# Mutations in a minibinder against a cytoplasmic protein

Target, a cytoplasmic protein (possibly one domain of it): MEFDYSLDFKHIDFRSSPELYRVGKGEQGVLLVEPYKSEILPYWRFKTPEIAKESSEKIYELFLNYLEQDDFVGADMARKFLQMGYTRSRRYANHKSGRKYKANPQKAGSEEAEKQARKEVLPLEVDPVKAESAAIFKEKWTLAKTNEKYLQLMKKHRQMYEQAK

Starting minibinder: MEDINFDLSGVPSDATPEEKKELRKKIVREVLAVFPKATQKELNIILNRAFMRILKEGELDEDQLRIVFEAMSAILFADDDKSLLQ

Predicted complex (target, then binder):
């Protein structure tokens, strides 16, 4: 079920009304879902690898604390902030044109030319600082999204509140 | 409803606290000027879509991104539009 942008987010406490929460995709809801946005955002930092390590550890601690309280929405929000830390930290120093391929596959004149163009990828220029920060967030994000209790609570939440009728 | 692209990239990375406050107000004014009749549901969709694009494609550093986040949050959670322009 898609994330529900139509809710009256100003007046919803999702800790009290978890039935209104929809998981959605990726980082959807990080701007909207209170009180968890306000509880997690102060710890979300990624400027340096040292800061990213401290941030990811604190957010993962919040994730585990939410799970201990059977607070699925809080846990899912913490998981989303870890994912967002990875999304921001994985940025490389790519060419400003945004060019990934040596030749644009979408401008290829045939299916064979398109396949060849996709094989000819320009090398990524790895920013070691960003790569280190990305690995830090990816580790915690992976632990969160594969956590057994998190998956059980997510399944329960979807069955209780997100089933098509 | 059409997808709308915001250019929020003009936010400086080393702004003082007072400069950050003025930048938040500027962003709020610009968004409200573009969408003067938008409903709350429309703003929820528009601003979240723009923020996801900024996350994936933007070159904002942490300080700039937090200013954008705070400005968008202020728009989405304001009970009184006048408080946004102080």
């Amino acid at each position: 079920m898609e994330f529900d942008y139509s809710l009256d987010f100003k007046h919803i406490d999702f800790r009290s009304s978890p039935e209104l929460y929809r998981v959605g995709k990726g980082e959807q809801g990080v701007l909207l879902v209170e009180p968890y946005k306000s509880e997690i955002l102060p710890y979300w930092r990624f400027k340096t690898p040292e800061i990213a390590k401290e941030s990811s550890e604190k957010i993962y601690e919040l994730f585990l604390n939410y799970l201990e309280q059977d607070d699925f929405v809080g846990a899912d929000m913490a998981r989303k902030f870890l994912q967002m830390g990875y999304t921001r930290s994985r940025r490389y120093a790519n060419h400003k044109s945004g060019r990934k391929y040596k030749a644009n596959p979408q401008k290829a004149g045939s299916e064979e030319a398109e396949k060849q163009a996709r094989k000819e990828v320009l090398p990524l220029e790895v920013d070691p600082v960003k790569a280190e920060s990305a690995a830090i967030f990816k580790e915690k994000w992976t632990l969160a999204k594969t956590n057994e209790k998190y998956l059980q609570l997510m399944k329960k939440h979807r069955q209780m509140y997100e089933q098509a009728k | 409803m059409e997808d709308i692209n915001f250019d929020l990239s003009g936010v400086p990375s080393d702004a003082t606290p007072e400069e950050k406050k003025e930048l938040r107000k500027k962003i709020v004014r610009e968004v409200l000027a573009v969408f003067p009749k938008a409903t709350q549901k429309e703003l929820n969709i528009i601003l979240n879509r723009a923020f996801m694009r900024i996350l994936k494609e933007g070159e904002l550093d942490e300080d700039q991104l937090r200013i954008v986040f705070e400005a968008m949050s202020a728009i989405l959670f304001a009970d009184d539009d006048k408080s946004l322009l102080q």

All structures and binding changes described here were computational predictions, and none was checked by experiment.

## p.Asn48Val, p.Phe51Leu and p.Arg66Gly

In the starting binder, the initial baseline, Asn48 and Phe51 of helix 2 lay against target Leu31 and its surroundings. Binder Arg66, in helix 3, hydrogen-bonded to the target backbone at Leu41 and Trp44.

Predicted affinity decreased sharply, and the mutant was discarded. Val48 lost target Leu31, Leu51 lost target Val30 and Met84, and Gly66 made no lasting contact. The smaller side chains probably sacrificed both packing and hydrogen bonding.

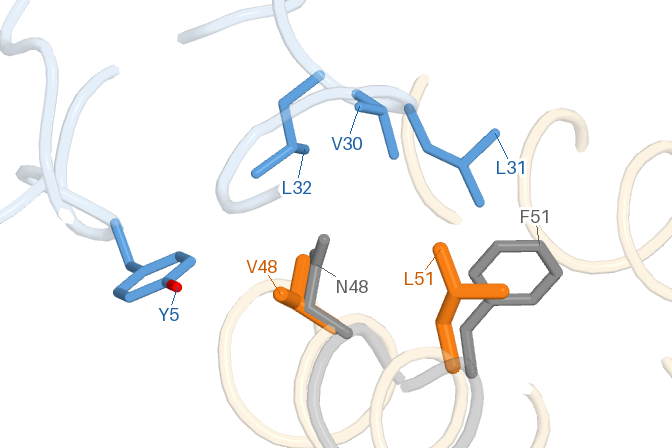
Mutations p.Asn48Val and p.Phe51Leu, with old side chains gray, new ones orange, and target Tyr5, Val30, Leu31 and Leu32 blue. These views use one predicted model apiece and draw its polar contacts as dashes; the text goes by what most predictions agree on, which may be fewer bonds.

## p.Lys41Glu, p.Phe77His and p.Asp79Glu

Binder Lys41 touched target Ser6, while Phe77, ending helix 3, rested among target Phe9, Lys10, Leu32 and Glu34. The binder's loop residue Asp79 grazed target Lys10 and His11.

The modelled interface improved, and this mutant became the baseline. Glu41 still touched target Ser6. His77 kept the ring's contacts and added a hydrogen bond to the backbone of target Leu32, while the longer Glu79 bonded to target His11. These polar additions plausibly helped, although neither was tested alone.

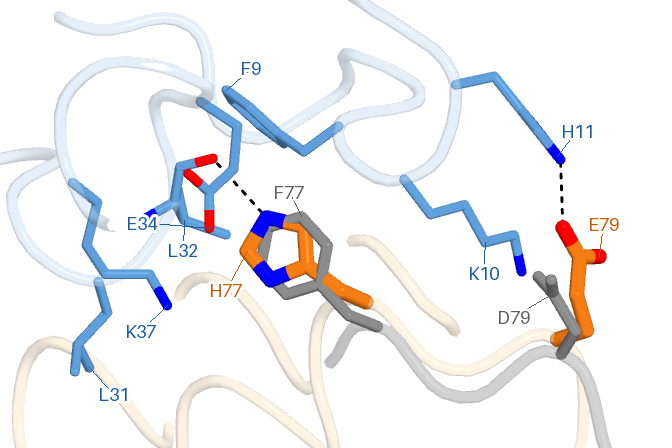
Mutations p.Phe77His and p.Asp79Glu beside target Phe9, Lys10, His11, Leu32 and Glu34.

## p.Asp63Glu and p.Ala78Leu

Binder Asp63, in helix 3, only brushed target Arg45 and Lys47, and loop residue Ala78 skimmed target Lys10.

Predicted affinity was essentially unchanged, so the baseline stayed. Glu63 formed a salt bridge with target Arg45, Leu78 remained peripheral, and binder Gly58 lost its backbone hydrogen bond to target Arg88. Gain and loss may have cancelled.

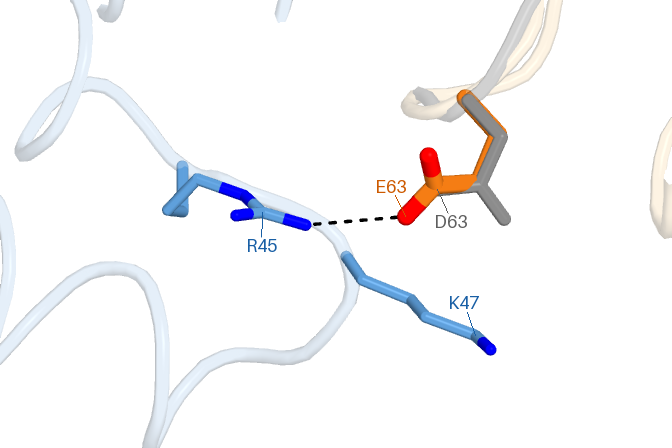
Mutation p.Asp63Glu with target Arg45 and Lys47.

## p.Glu41Asp, p.Leu55Tyr, p.Glu59Ser and p.Glu62Lys

Binder Glu41 touched target Ser6, and Glu59 grazed target Arg88. Binder Leu55 nestled among target Trp44, Met84, Thr87 and Arg88, while binder Glu62 paired with target Arg45 and hydrogen-bonded to the target backbone at Phe46 and Lys47.

The mutant was a far poorer predicted binder and was dropped. It could not be placed reliably on the target. Charge reversal beside basic residues and crowding by tyrosine were both plausible causes.

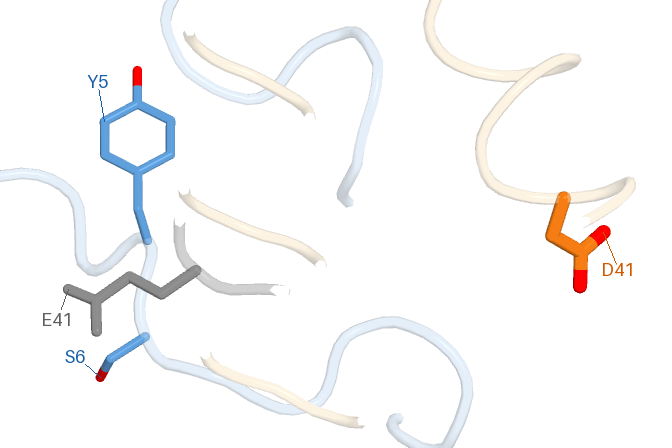
Mutation p.Glu41Asp, overlaid on the baseline pose, near target Tyr5 and Ser6.

## p.Asn44Ile, p.Lys56Leu, p.Arg66Ser and p.Ala78Tyr

Binder Asn44 hydrogen-bonded to the backbone of target Tyr5, as Arg66 did to that of target Leu41 and Trp44. Binder Lys56 touched target Thr87, and Ala78 scarcely reached target Lys10.

A large predicted loss left the baseline in place. Ile44 preserved the packing without the hydrogen bond, Ser66 disengaged, and Leu56 and Tyr78 made only glancing contacts. The missing bonds to the target backbone offered the likeliest explanation.

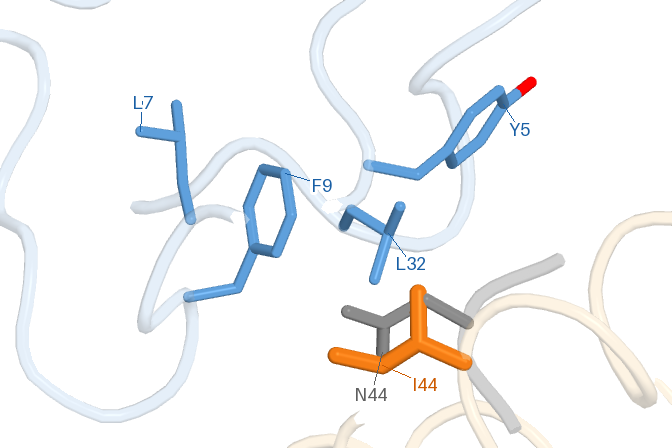
Mutation p.Asn44Ile among target Tyr5, Leu7, Phe9 and Leu32.

## p.Glu59Arg and p.Met72Arg

The binder's loop residue Glu59 lay at the fringe of target Arg88, and Met72 of helix 3 rested on target Leu31.

The modelled interface deteriorated severely, and neither mutation was kept. Arg59 found no stable partner, while Arg72 lay against target Leu31 and Leu32, and binder Asn44 and Asn48 lost packing nearby. Placing a charge on this nonpolar patch was probably costly.

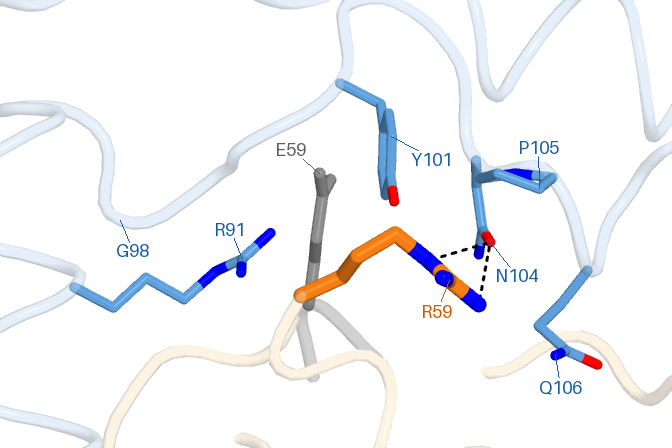
Mutation p.Glu59Arg with target Arg91, Gly98, Tyr101 and Gln106.

## p.Asn5Asp and p.Lys26Arg

Neither binder Asn5, in the opening loop, nor Lys26, in helix 1, had a persistent contact with the target.

Predicted affinity increased, and both mutations entered the baseline. Asp5 now touched target Gln106, Arg26 stayed outside the interface, and binder Glu41 gained contact with target Tyr5. These modest changes did not clearly explain the result.

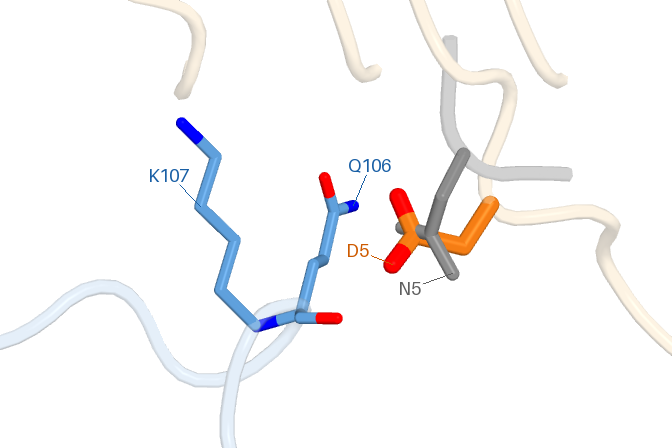
Mutation p.Asn5Asp near target Gln106 and Lys107.

## p.Leu55Phe and p.Glu62Trp

Binder Leu55 occupied the site lined by target Trp44, Met84, Thr87 and Arg88. Binder Glu62 engaged the target loop from Arg45 to Lys47 through a salt bridge and hydrogen bonds.

The predicted loss was large, and the baseline was retained. No dependable binding arrangement emerged. Tryptophan could not accept the carboxylate's hydrogen bonds, and either aromatic ring may have been too bulky.

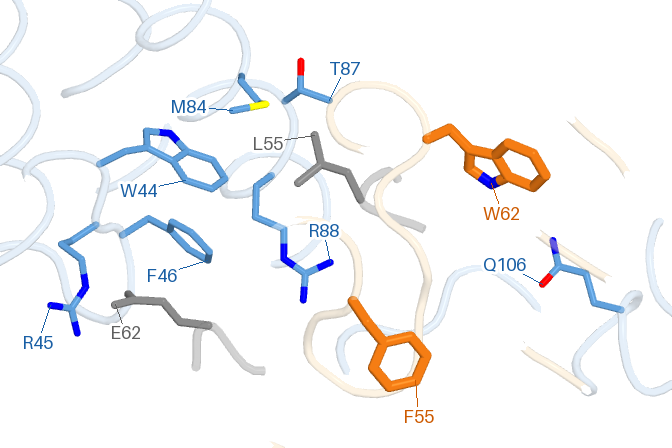
Mutations p.Leu55Phe and p.Glu62Trp, overlaid on the baseline pose, with target Trp44, Arg45, Phe46, Met84 and Arg88.

## p.Asn48Met and p.Ala78Asp

Binder Asn48 contacted target Tyr5, Leu31 and Leu32, whereas Ala78 sat at the edge of target Lys10.

This was a comparable predicted binder and was not carried forward. Met48 exchanged target Leu32 for Gly29 and Val30, and Asp78 formed no salt bridge with target Lys10. Both positions appeared fairly tolerant.

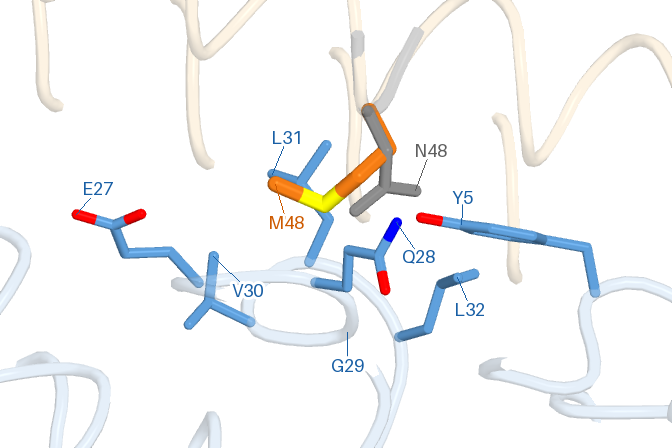
Mutation p.Asn48Met with target Tyr5 and the segment from Glu27 to Leu32.

## p.Lys56Arg, p.Arg66His and p.Met72Ile

Binder Lys56 touched target Thr87 and bonded through its backbone to target Arg91. Binder Arg66 held the target backbone at Leu41 and Trp44, and binder Met72 covered target Leu31.

Predicted affinity decreased steeply, and the mutant was set aside. The binder shifted, none of the new residues kept a stable contact, and binder Leu55 lost part of its packing. Histidine probably lacked the reach for arginine's hydrogen bonds, though the other mutations may have contributed.

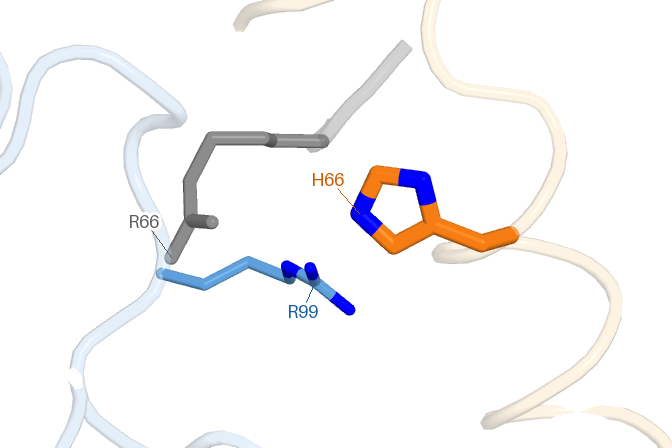
Mutation p.Arg66His near target Arg99, with the baseline binder superimposed on the mutant's pose.

## p.Ile45Met, p.Leu55Ser, p.Leu65Phe and p.Arg66Met

In binder helix 2, Ile45 touched target Tyr5 and Leu55 sat beside target Trp44 and Met84. In helix 3, Leu65 met target Phe46 and Arg88, and Arg66 bonded to the target backbone.

The result was a much poorer predicted binder, and the baseline stood. Met45 kept its contact, Ser55 hydrogen-bonded to target Glu27, and Phe65 reached target Trp44 and Met84. Met66 touched target Leu41 and Trp44 without bonding. These contacts apparently could not replace Leu55's packing and Arg66's hydrogen bonds.

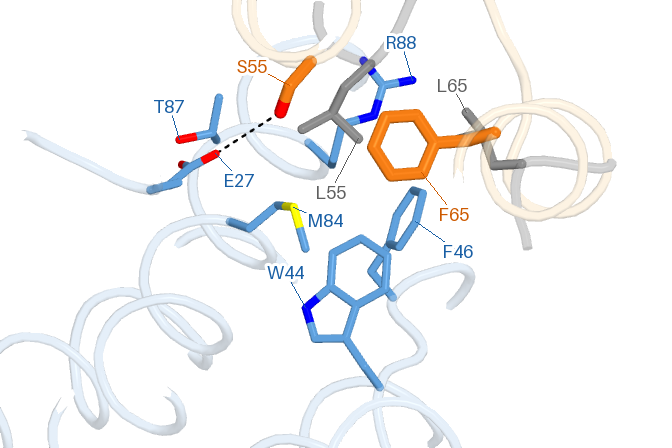
Mutations p.Leu55Ser and p.Leu65Phe among target Glu27, Trp44, Phe46, Met84 and Arg88.

## p.Ile45Phe and p.Phe69Leu

Binder Ile45 lay on target Tyr5. Phe69, midway along binder helix 3, was surrounded by target Val30, Leu31, Lys37, Leu41, Phe81 and Met84.

The modelled interface deteriorated greatly, and the pair was rejected. Phe45 still touched target Tyr5, but Leu69 retained only target Leu31. Leucine probably underfilled the largely hydrophobic pocket that the ring had occupied.

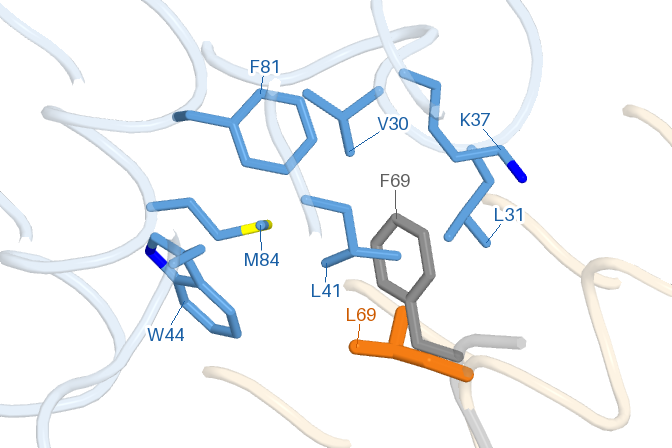
Mutation p.Phe69Leu with target Val30, Leu31, Lys37, Leu41, Phe81 and Met84.

## p.Glu41Lys, p.Met52Glu, p.Arg66Lys and p.Ser73Gly

Binder Glu41 touched target Tyr5 and Ser6, and binder Met52 touched target Glu27. In helix 3, Arg66 hydrogen-bonded to target Leu41 and Trp44, and Ser73 to target Leu31 and Lys37.

A heavy predicted loss followed, leaving the baseline unchanged. Lys41 lost target Tyr5, Lys66 bonded only to target Trp44, and Glu52 and Gly73 hardly engaged. Lysine seemed an incomplete substitute for arginine's branched hydrogen-bond donor, and target Glu27 may have repelled Glu52.

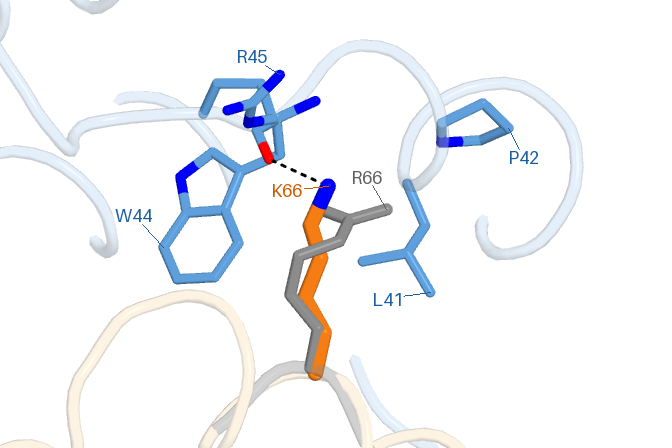
Mutation p.Arg66Lys beside target Leu41, Pro42, Trp44 and Arg45.

## p.Glu62Asp and p.Leu76Phe

Early in binder helix 3, Glu62 bridged target Arg45 and the backbone of target Phe46 and Lys47. Near its far end, Leu76 rested on target Leu31 and Leu32.

Predicted affinity decreased substantially, so neither mutation was adopted. Asp62 kept the backbone bonds but lost target Arg45, and binder Arg66 lost its bond to target Leu41. Phe76 kept the same partners. The shorter acid may have displaced the helix, although strain from the ring remained possible.

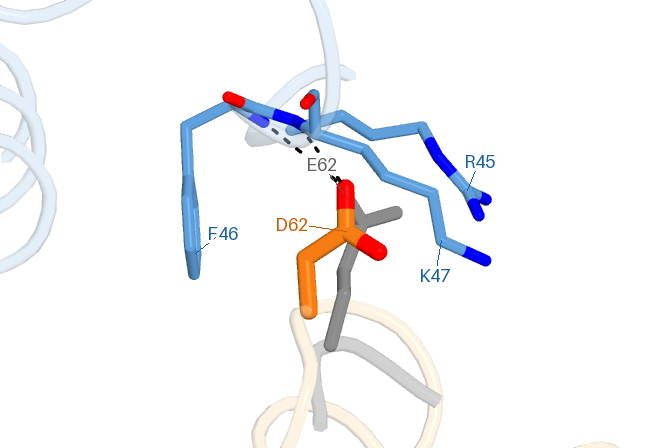
Mutation p.Glu62Asp with target Arg45, Phe46 and Lys47.

## p.Ile45Val and p.Leu65Tyr

Binder Ile45 contacted target Tyr5, and binder Leu65 fitted against target Phe46 and Arg88.

This mutant was a far poorer predicted binder and went no further. Val45 kept its partner, but Tyr65 lost target Phe46, and binder Leu55 lost target Trp44. As possibly with phenylalanine earlier, a ring at position 65 may have disturbed the neighbouring packing.

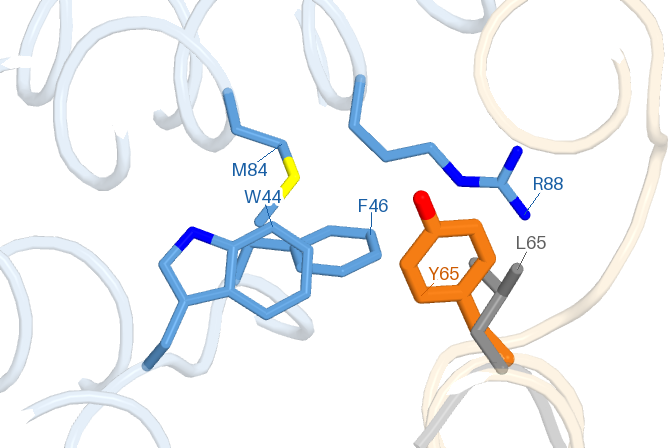
Mutation p.Leu65Tyr among target Trp44, Phe46, Met84 and Arg88.

## p.Glu41Thr and p.Leu60Gln

Binder Glu41 lay against target Tyr5 and Ser6. Leu60, in the loop between binder helices 2 and 3, bonded through its backbone to target Arg88 and Tyr92.

The modelled interface deteriorated markedly, and the baseline was kept. Gln60 preserved the backbone bonds, Thr41 lost target Tyr5, and binder Leu55, Ser73 and His77 also shed contacts. Leucine may have stabilised the binder's own loop, but the contacts did not establish a cause.

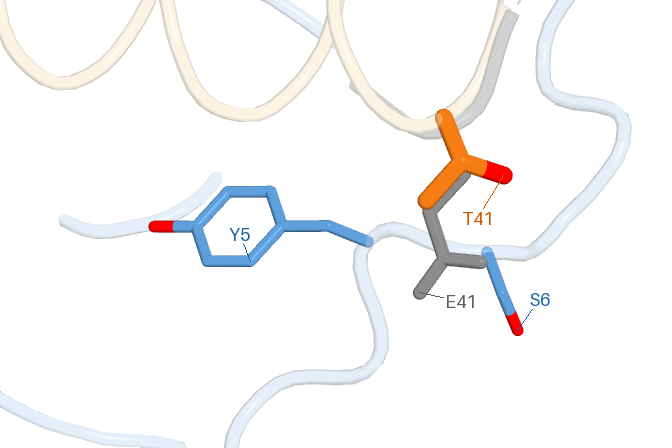
Mutation p.Glu41Thr beside target Tyr5 and Ser6.

## p.Gly10Asp, p.Asn48Ser, p.Lys56Glu and p.Asp81Tyr

Binder Gly10 and Asp81 had no regular target partners. Binder Asn48 touched target Tyr5, Leu31 and Leu32, while binder Lys56 touched target Thr87 and bonded through its backbone to target Arg91.

The combination brought a predicted gain and became the baseline. Asp10 and Tyr81 remained outside the interface, Ser48 touched only target Tyr5, and Glu56 kept just the backbone bond. The contacts did not explain the gain, although an acid near target Arg88 and Arg91 may have improved charge complementarity.

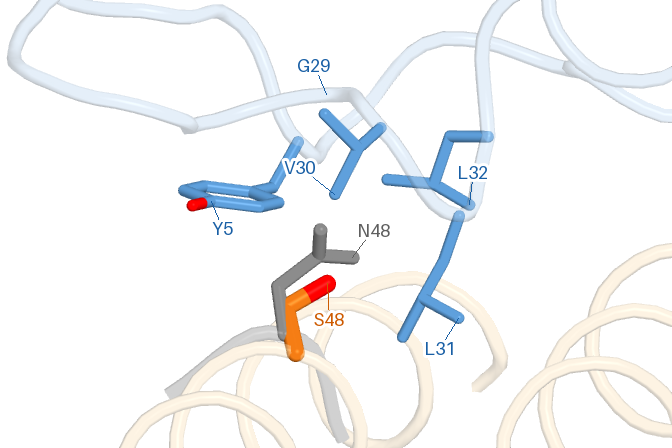
Mutation p.Asn48Ser with target Tyr5, Gly29, Val30, Leu31 and Leu32.

## The final design

This last baseline was the best design overall and a far better predicted binder than the start. It carried p.Asn5Asp, p.Gly10Asp, p.Lys26Arg, p.Lys41Glu, p.Asn48Ser, p.Lys56Glu, p.Phe77His, p.Asp79Glu and p.Asp81Tyr.

Final sequence: MEDIDFDLSDVPSDATPEEKKELRKRIVREVLAVFPKATQEELNIILSRAFMRILEEGELDEDQLRIVFEAMSAILHAEDYKSLLQ

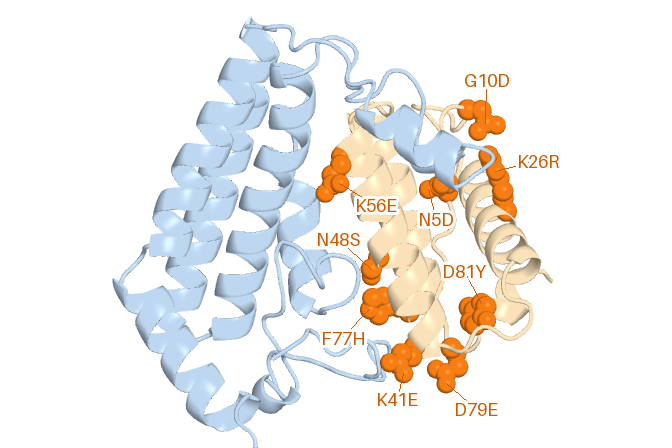
The final complex, with the target pale blue, the binder pale orange and side chains that differ from the start as orange spheres.

## What the predictions favored

Binder helices 2 and 3 carried most of the modelled interface. Because every mutant combined several changes, the preferences at single positions remained inferences.

For packing, the predictions favored an aromatic Phe69 in the pocket around target Phe81 and Met84, aliphatic Leu55 and Leu65 near target Trp44, Phe46 and Arg88, and nonpolar Met72 and Leu76 over target Leu31.

They also favored polar side chains able to reach the target backbone: Asn44 for target Tyr5, Glu62 for target Phe46 and Lys47, Ser73 for target Leu31, and His77 for target Leu32. Binder Arg66 served target Leu41 and Trp44 in the same way. Despite the like charge of nearby target Arg45, every mutant that replaced it suffered a large predicted loss.

Binder positions 48, 63 and 78 tolerated variation, and predicted gains accompanied acidic residues at peripheral positions such as 5, 41, 56 and 79. The predictions disfavored rings at binder positions 55 and 65, a smaller residue at 69, a positive charge at 72, and even conservative replacement of Glu62 or Arg66.